# Designing a minibinder against an HPt domain-containing protein

The target is an HPt domain-containing protein from Burkholderiales.

Target sequence: MTASQPAALLDPEAIRRLRELDPSGGNKLLERVVAAFSNSLDRLLPDLARAREGATPDLAVVRHVSHTLKSSSASLGAMALSARCADIETMVRDGRVDGLSEQLDAMLQDIQQVRAALAALL

Starting binder: SVEEEMRRAERILDEIFEGGEEEGGEFSEEELDLALEYLRYLIRKAKSPDAFLEALHMAAVVQRRRAARQ

Co-folded model of the target and the binder:
């Protein structure tokens, strides 16, 4: 076991904690987690795209998407994505929209990387 | 009884999350283990992706609380 690996896209401690919830693998927990996250993205990303179509973004939708992904990404150990979602949620609550589009683009890139990392665990 | 233990676990979870996810509370290792056992049940029985992910989130918070007691 190598304890000196660079920071992982998915926190190994979070993955270990997930495995502890289904130690036999009999509940197929990790597979269910990946499927649930994908299903959540399938609902949230079209809503976000529509929220971004107008001259000003629909901030209630942005806040909802970022809030939901903050929680689900943290539970998966995707801590960089979770932190970005938290920053976006704070921006929206503070009424700050400068740089929001760039942060949302970065969030979407983070999501793609997390999806690939989750698929590799299977 | 199983029902009494489930109700106790629900109260423990309510107290954990009532004060905020990062708030320190005085929960014994046994209380946190009971809460986790109940969450494993909810995870196993979850009928929707949203219920499943919510139970996972709660389990992650309780696991972190348990680790912080060391």
């Amino acid at each position: 076991m190598t304890a000196s690996q660079p920071a992982a896209l998915l926190d190994p401690e979070a993955i270990r904690r997930l495995r502890e919830l289904d130690p036999s693998g009999g509940n197929k927990l990790l597979e269910r987690v990946v499927a649930a996250f994908s299903n959540s993205l399938d609902r949230l990303l079209p809503d976000l795209a529509r929220a971004r179509e107008g001259a000003t973004p629909d901030l209630a939708v942005v806040r909802h998407v970022s809030h939901t992904l903050k929680s689900s990404s943290a539970s998966l150990g995707a801590m960089a994505l979770s932190a970005r979602c938290a920053d976006i949620e704070t921006m929206v609550r503070d009424g700050r929209v400068d740089g929001l589009s760039e942060q949302l683009d970065a969030m979407l890139q983070d999501i793609q990387q997390v999806r690939a990392a989750l698929a590799a665990l299977l | 009884s199983v029902e009494e233990e489930m109700r106790r676990a629900e109260r423990i979870l309510d107290e954990i999350f009532e004060g905020g996810e990062e708030e320190g509370g005085e929960f014994s290792e046994e209380e946190l283990d009971l809460a986790l056992e109940y969450l494993r049940y909810l995870i196993r029985k979850a009928k929707s992706p949203d219920a499943f992910l919510e139970a996972l989130h709660m389990a992650a918070v309780v696991q972190r609380r348990r680790a912080a007691r060391q």

All structures here are modeled, so read every effect on binding as a prediction rather than a measurement.

## I43T, F52D and Q63H

This mutant's predicted binding falls below that of the starting design, our first reference. The binder's Phe52, in helix 3, rests on target Leu29, Arg32, Val33 and Ala36. Asp52 forms a salt bridge with Arg32 but abandons Val33 and Ala36. Thr43 and His63 add hydrogen bonds to target Asn27 and Glu20, respectively, while the bond to Arg17's backbone disappears. Lost nonpolar contact may outweigh the polar gains, though the three replacements cannot be separated.

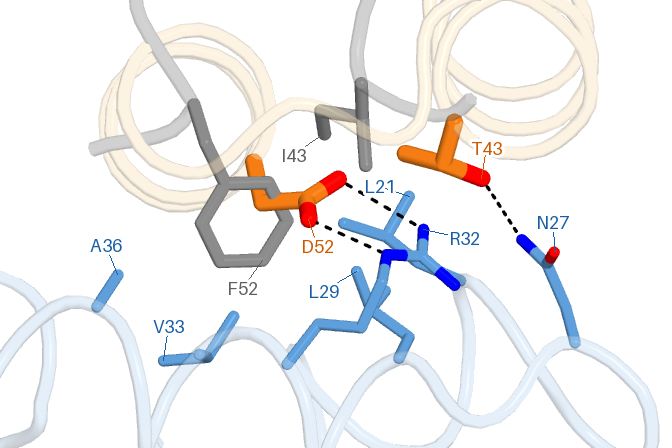
F52D and I43T near target Asn27, Leu29, Arg32 and Val33, with old side chains gray, new ones orange and target residues blue. Each close-up shows one of several predicted models, with close polar atoms joined by dashes; the text counts only contacts that most of the models share.

## E54R

In the computational screen, E54R leaves binding about unchanged, and the reference stays. Although position 54 lies in helix 3, neither glutamate nor arginine holds a contact with the target, which probably explains why reversing the charge matters so little.

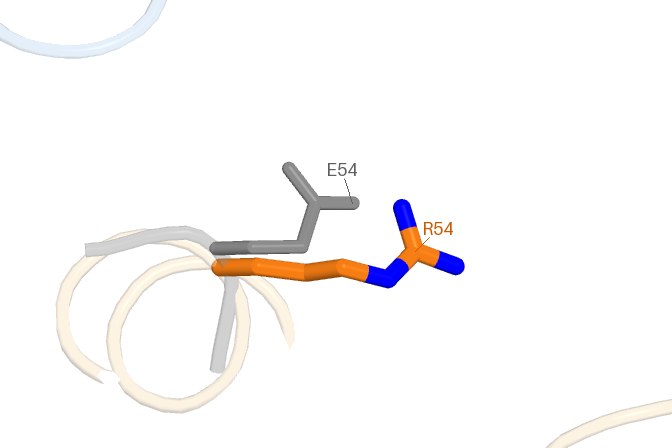
E54R, with no target residue close enough to draw.

## F52V

Carrying F52V, the binder is predicted to bind far more strongly and becomes the reference. Valine keeps the contacts with target Val33 and Ala36 and gives up Leu29 and Arg32. Elsewhere, binder Ile43 now meets target Leu29, Arg44 makes a backbone hydrogen bond to target Arg32, and Leu56 reaches target Ser75. A smaller nonpolar side chain seems to let both binder helices settle closer.

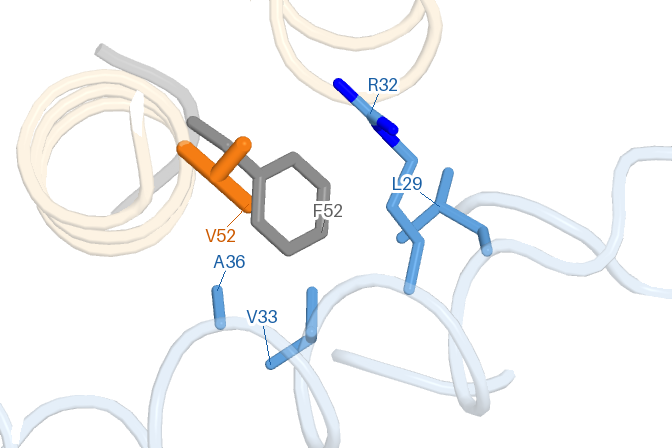
F52V beside target Leu29, Arg32, Val33 and Ala36.

## L36F, R44Y, K45R and A59S

By the model's reckoning, this mutant binds more weakly than the reference, which stays. Binder Phe36 gains contact with target Leu21, but Ser59 only grazes that leucine, where alanine sat against it. Tyr44 reaches target Leu29 and loses the backbone hydrogen bond to Arg32, while position 45 remains marginal. Either loss could contribute.

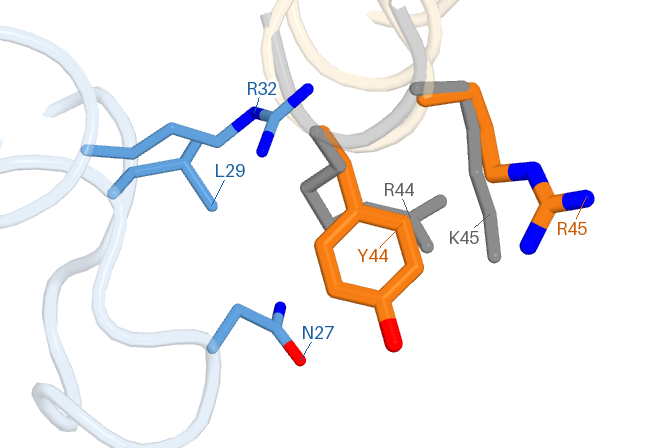
R44Y and K45R near target Asn27, Leu29 and Arg32.

## L53V

The L53V mutant's computed binding is far weaker than the reference's, so Leu53 stays. In helix 3, this leucine lies against target Ala36 and Phe37, whereas valine touches Ser71 and Ser72 instead. Binder Pro49 also loses target Asn39, and Leu56 loses target Leu76. Valine is probably too short to span this nonpolar patch, even though it suits the position next door.

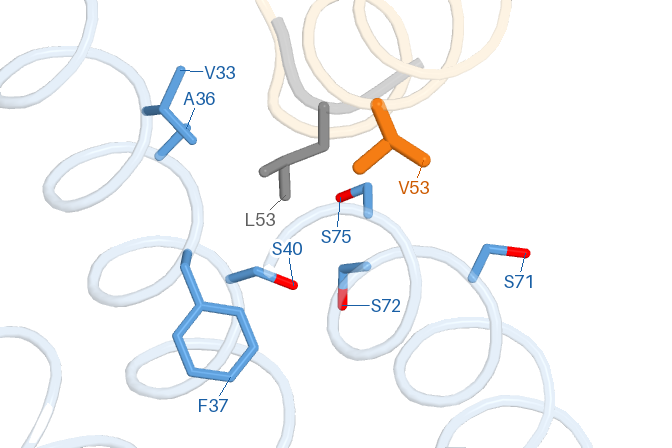
L53V among target Ala36, Phe37, Ser71 and Ser72.

## R44Y, K45W and V52M

The screen predicts weaker binding for this combination, and it is set aside. Binder Tyr44 keeps arginine's contacts, and Trp45 finds no lasting partner. Met52 trades target Ala36 for Arg32, while binder Ile43 and Ala46 lose their backbone hydrogen bonds to Arg32. As with phenylalanine, a larger residue at 52 may crowd this region, though methionine is not tested alone.

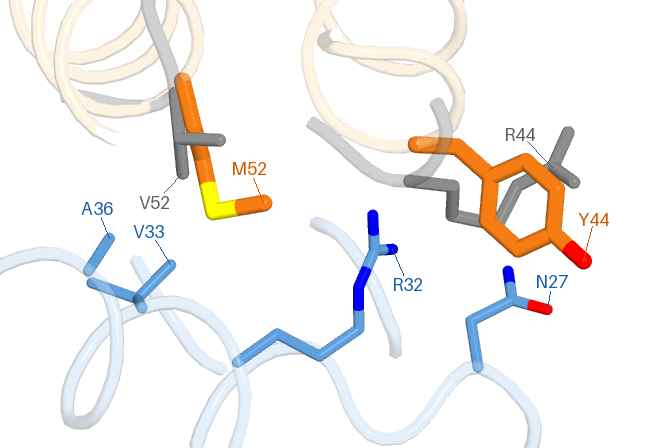
V52M and R44Y near target Asn27, Arg32, Val33 and Ala36.

## I43S, K47G and L56R

With these replacements, the binder is expected to bind far more weakly, and the reference holds. No reliable bound arrangement emerges, so only the old contacts can guide us. Binder Leu56 nestles among target Leu18, Val33, Ser75 and Leu76, a mostly oily site ill suited to arginine. Serine removes the bulk that Ile43 lays on target Leu29. Lys47, in a loop, has no stable contact to lose.

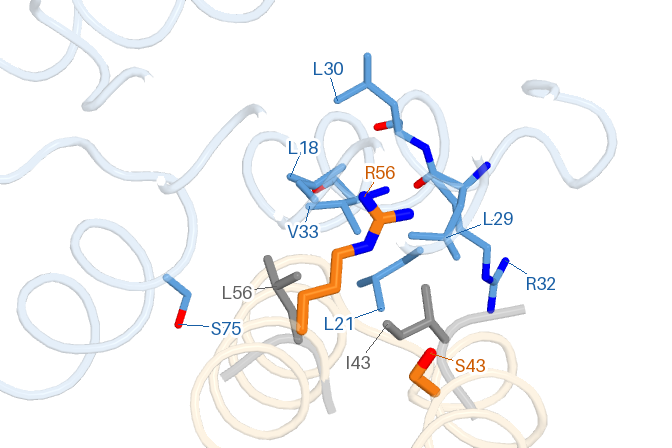
L56R and I43S laid onto the earlier design's pose, near target Leu18, Leu29, Val33 and Ser75.

## L53F, M58K and A60L

The model rates this mutant a stronger binder, making it the new reference. Binder Phe53 keeps target Ala36 and Phe37 and adds Val33, Ser72 and Leu76, although Leu56 gives up Leu76. Leu60 reaches target Leu21 and Ser75, where alanine made no steady contact. Position 58 stays off the interface. Fuller nonpolar coverage from 53 and 60 is the likely benefit, but their shares are unknown.

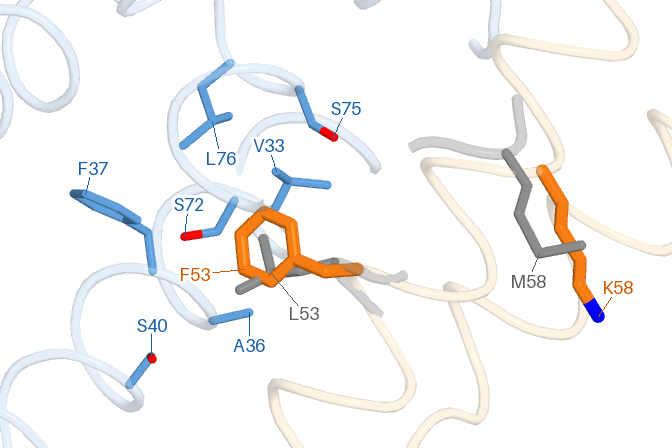
L53F and M58K, with target Val33, Ala36, Phe37, Ser72 and Leu76.

## L56E

The L56E mutant's modeled binding falls far short of the reference's, so leucine is retained. Glutamate still touches target Leu18 and Val33 and even hydrogen-bonds to Ser75. However, binder Leu60 loses target Ser75, and Gln63 no longer leans on target Arg17. One hydrogen bond probably cannot repay the cost of stripping water from a charged group between nonpolar residues.

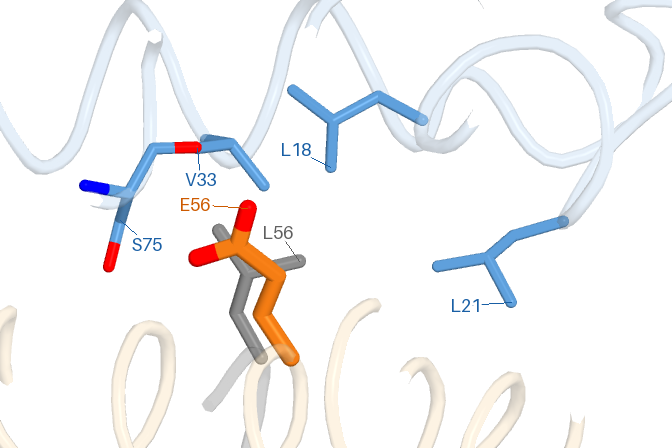
L56E beside target Leu18, Leu21, Val33 and Ser75.

## R44D, P49V, F53R and A59G

In the screen, these replacements are predicted to weaken binding greatly, and none is kept. The model cannot place the mutant with confidence. Arginine at binder position 53 would bring charge to the patch around target Phe37. The other replacements alter residues touching target Asn27 (Arg44), Ala36, Asn39 and Ser40 (Pro49), and Leu21 (Ala59), so no single cause can be assigned.

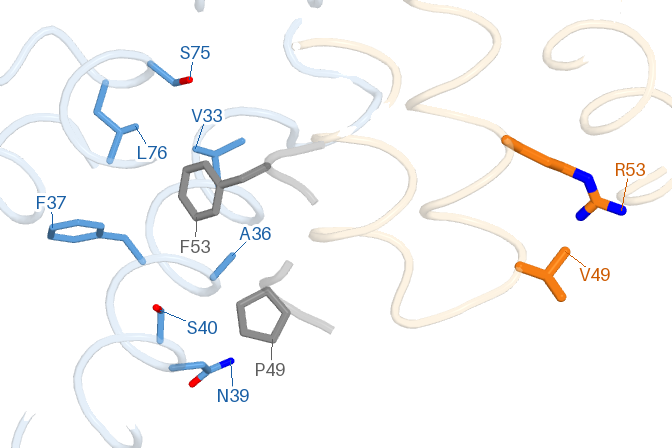
F53R and P49V laid onto the earlier design's pose, near target Ala36, Phe37, Asn39 and Leu76.

## R40Y

Carrying R40Y, the binder is probably weaker than the reference, which stays. Tyrosine, in helix 2, preserves arginine's hydrogen bond to the backbone of target Leu21 and adds packing against that residue. Yet binder Ile43 and Arg44 both lose their backbone hydrogen bonds to target Arg32. The rigid ring may nudge the helix out of position.

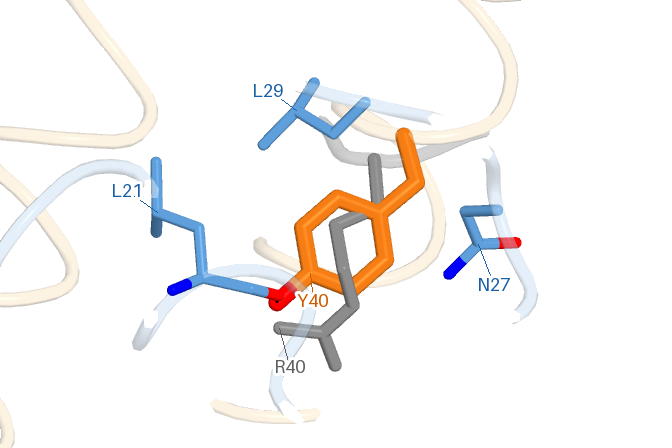
R40Y near target Leu21, Asn27 and Leu29.

## L36Y, I43K, K45R and A59V

By the model's reckoning, this mutant binds far more weakly, leaving the reference in place. It has no dependable docked structure. Lys43 would put a positive charge against target Leu29 and near Arg32, and Val59 might crowd target Leu21. Binder positions 36 and 45 only brush the target in the reference. These explanations remain conjecture.

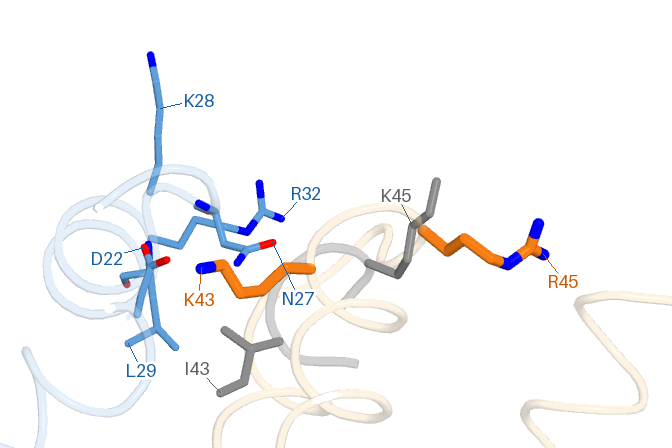
I43K and K45R laid onto the earlier design's pose, near target Asn27, Lys28, Leu29 and Arg32.

## L36I

The L36I mutant's predicted binding roughly matches that of the reference, which is kept. Both side chains only skim target Leu21 from helix 2. Binder Arg40 picks up a contact with target Leu29, to no evident effect.

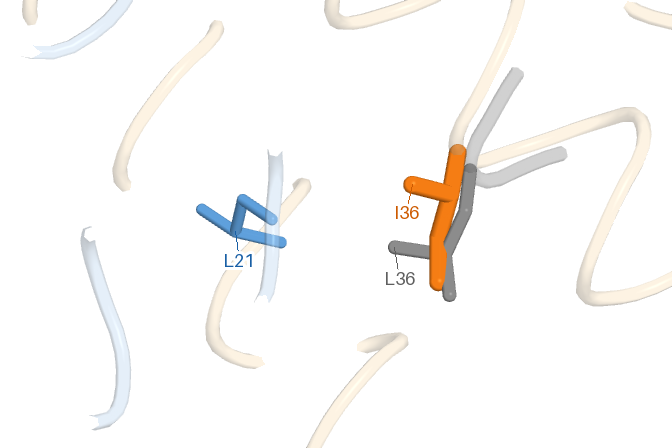
L36I beside target Leu21.

## R44Y, F53M, L56F and L60F

The screen predicts much weaker binding for this set, so it is dropped. Binder Met53 loses target Val33 and Leu76, and Phe60 loses target Leu21. Phe56 spreads onto Leu21 and Leu76, Tyr44 adds target Leu29, and binder Asp50 forms a salt bridge with target Arg43. With so many gains, the contacts do not readily explain the size of the drop; the new rings may simply fit poorly.

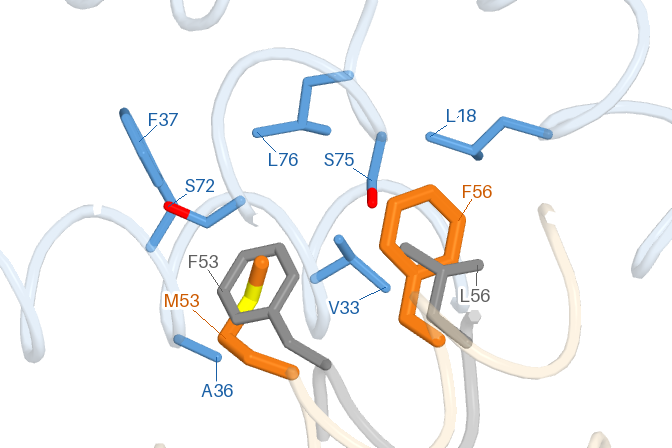
F53M and L56F among target Leu18, Val33, Phe37 and Leu76.

## S28D

With S28D, the binder is expected to bind about as well as before, and the reference is unchanged. This binder loop position makes no steady target contact as serine or aspartate, so the added charge apparently has nothing to act on.

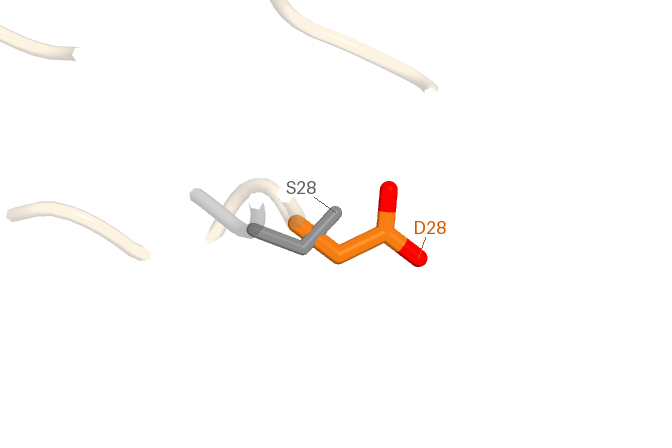
S28D, with no target residue near enough to show.

## L36I, E37R, R40I and R69L

The model judges this mutant a stronger binder, and it becomes the reference. Binder Ile40 exchanges arginine's hydrogen bond to the target Leu21 backbone for packing on Leu21 and Asn27. Positions 37 and 69 make no stable contact, and L36I alone had little effect. R40I is therefore the likeliest contributor, though it is not isolated. Compact isoleucine may fit where tyrosine's ring does not.

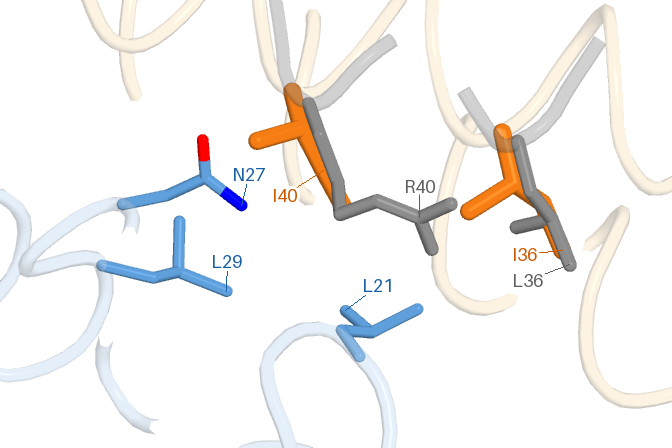
R40I and L36I near target Leu21, Asn27 and Leu29.

## What the target asks of a binder

The best design is this last mutant, predicted to bind far more strongly than the starting one. It carries L36I, E37R, R40I, F52V, L53F, M58K, A60L and R69L.

Final binder: SVEEEMRRAERILDEIFEGGEEEGGEFSEEELDLAIRYLIYLIRKAKSPDAVFEALHKALVVQRRRAALQ

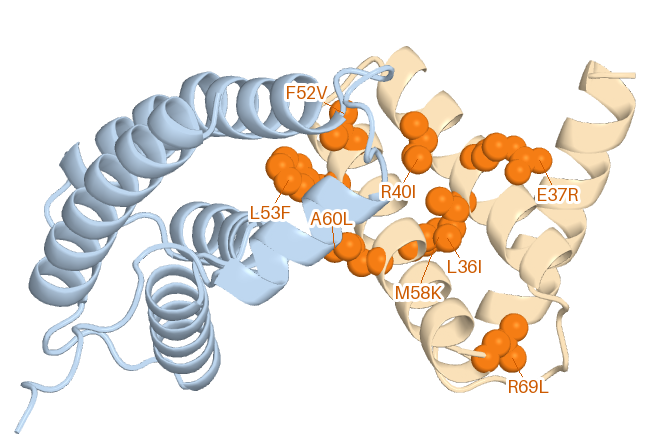
The final complex, with the target pale blue, the binder pale orange and side chains that differ from the start as orange spheres.

The predictions favor nonpolar side chains of well-matched size along binder helix 3. Position 52 suits a small valine against target Val33 and Ala36. Position 53 wants more reach, with phenylalanine spanning target Val33, Ala36, Phe37, Ser72 and Leu76. Leucine suits 56, against target Leu18, Val33 and Ser75. Binder Ala59 and Leu60 cover target Leu21, while Pro49 and Gln63 flank the patch, meeting target Asn39 and Arg17, respectively.

On helix 2, the favored design places isoleucines at 40 and 43, against target Leu21 and Leu29. Binder residues 43, 44 and 46 make backbone hydrogen bonds to target Arg32, and several mutants with weaker predicted binding lose some of these.

The predictions argue against bulk at 52, shortening at 53, charge at 56 and tyrosine at 40. Less directly, they also discourage charge at 43, 52 and 53. The single replacements tried at 28, 36 and 54 make little computed difference.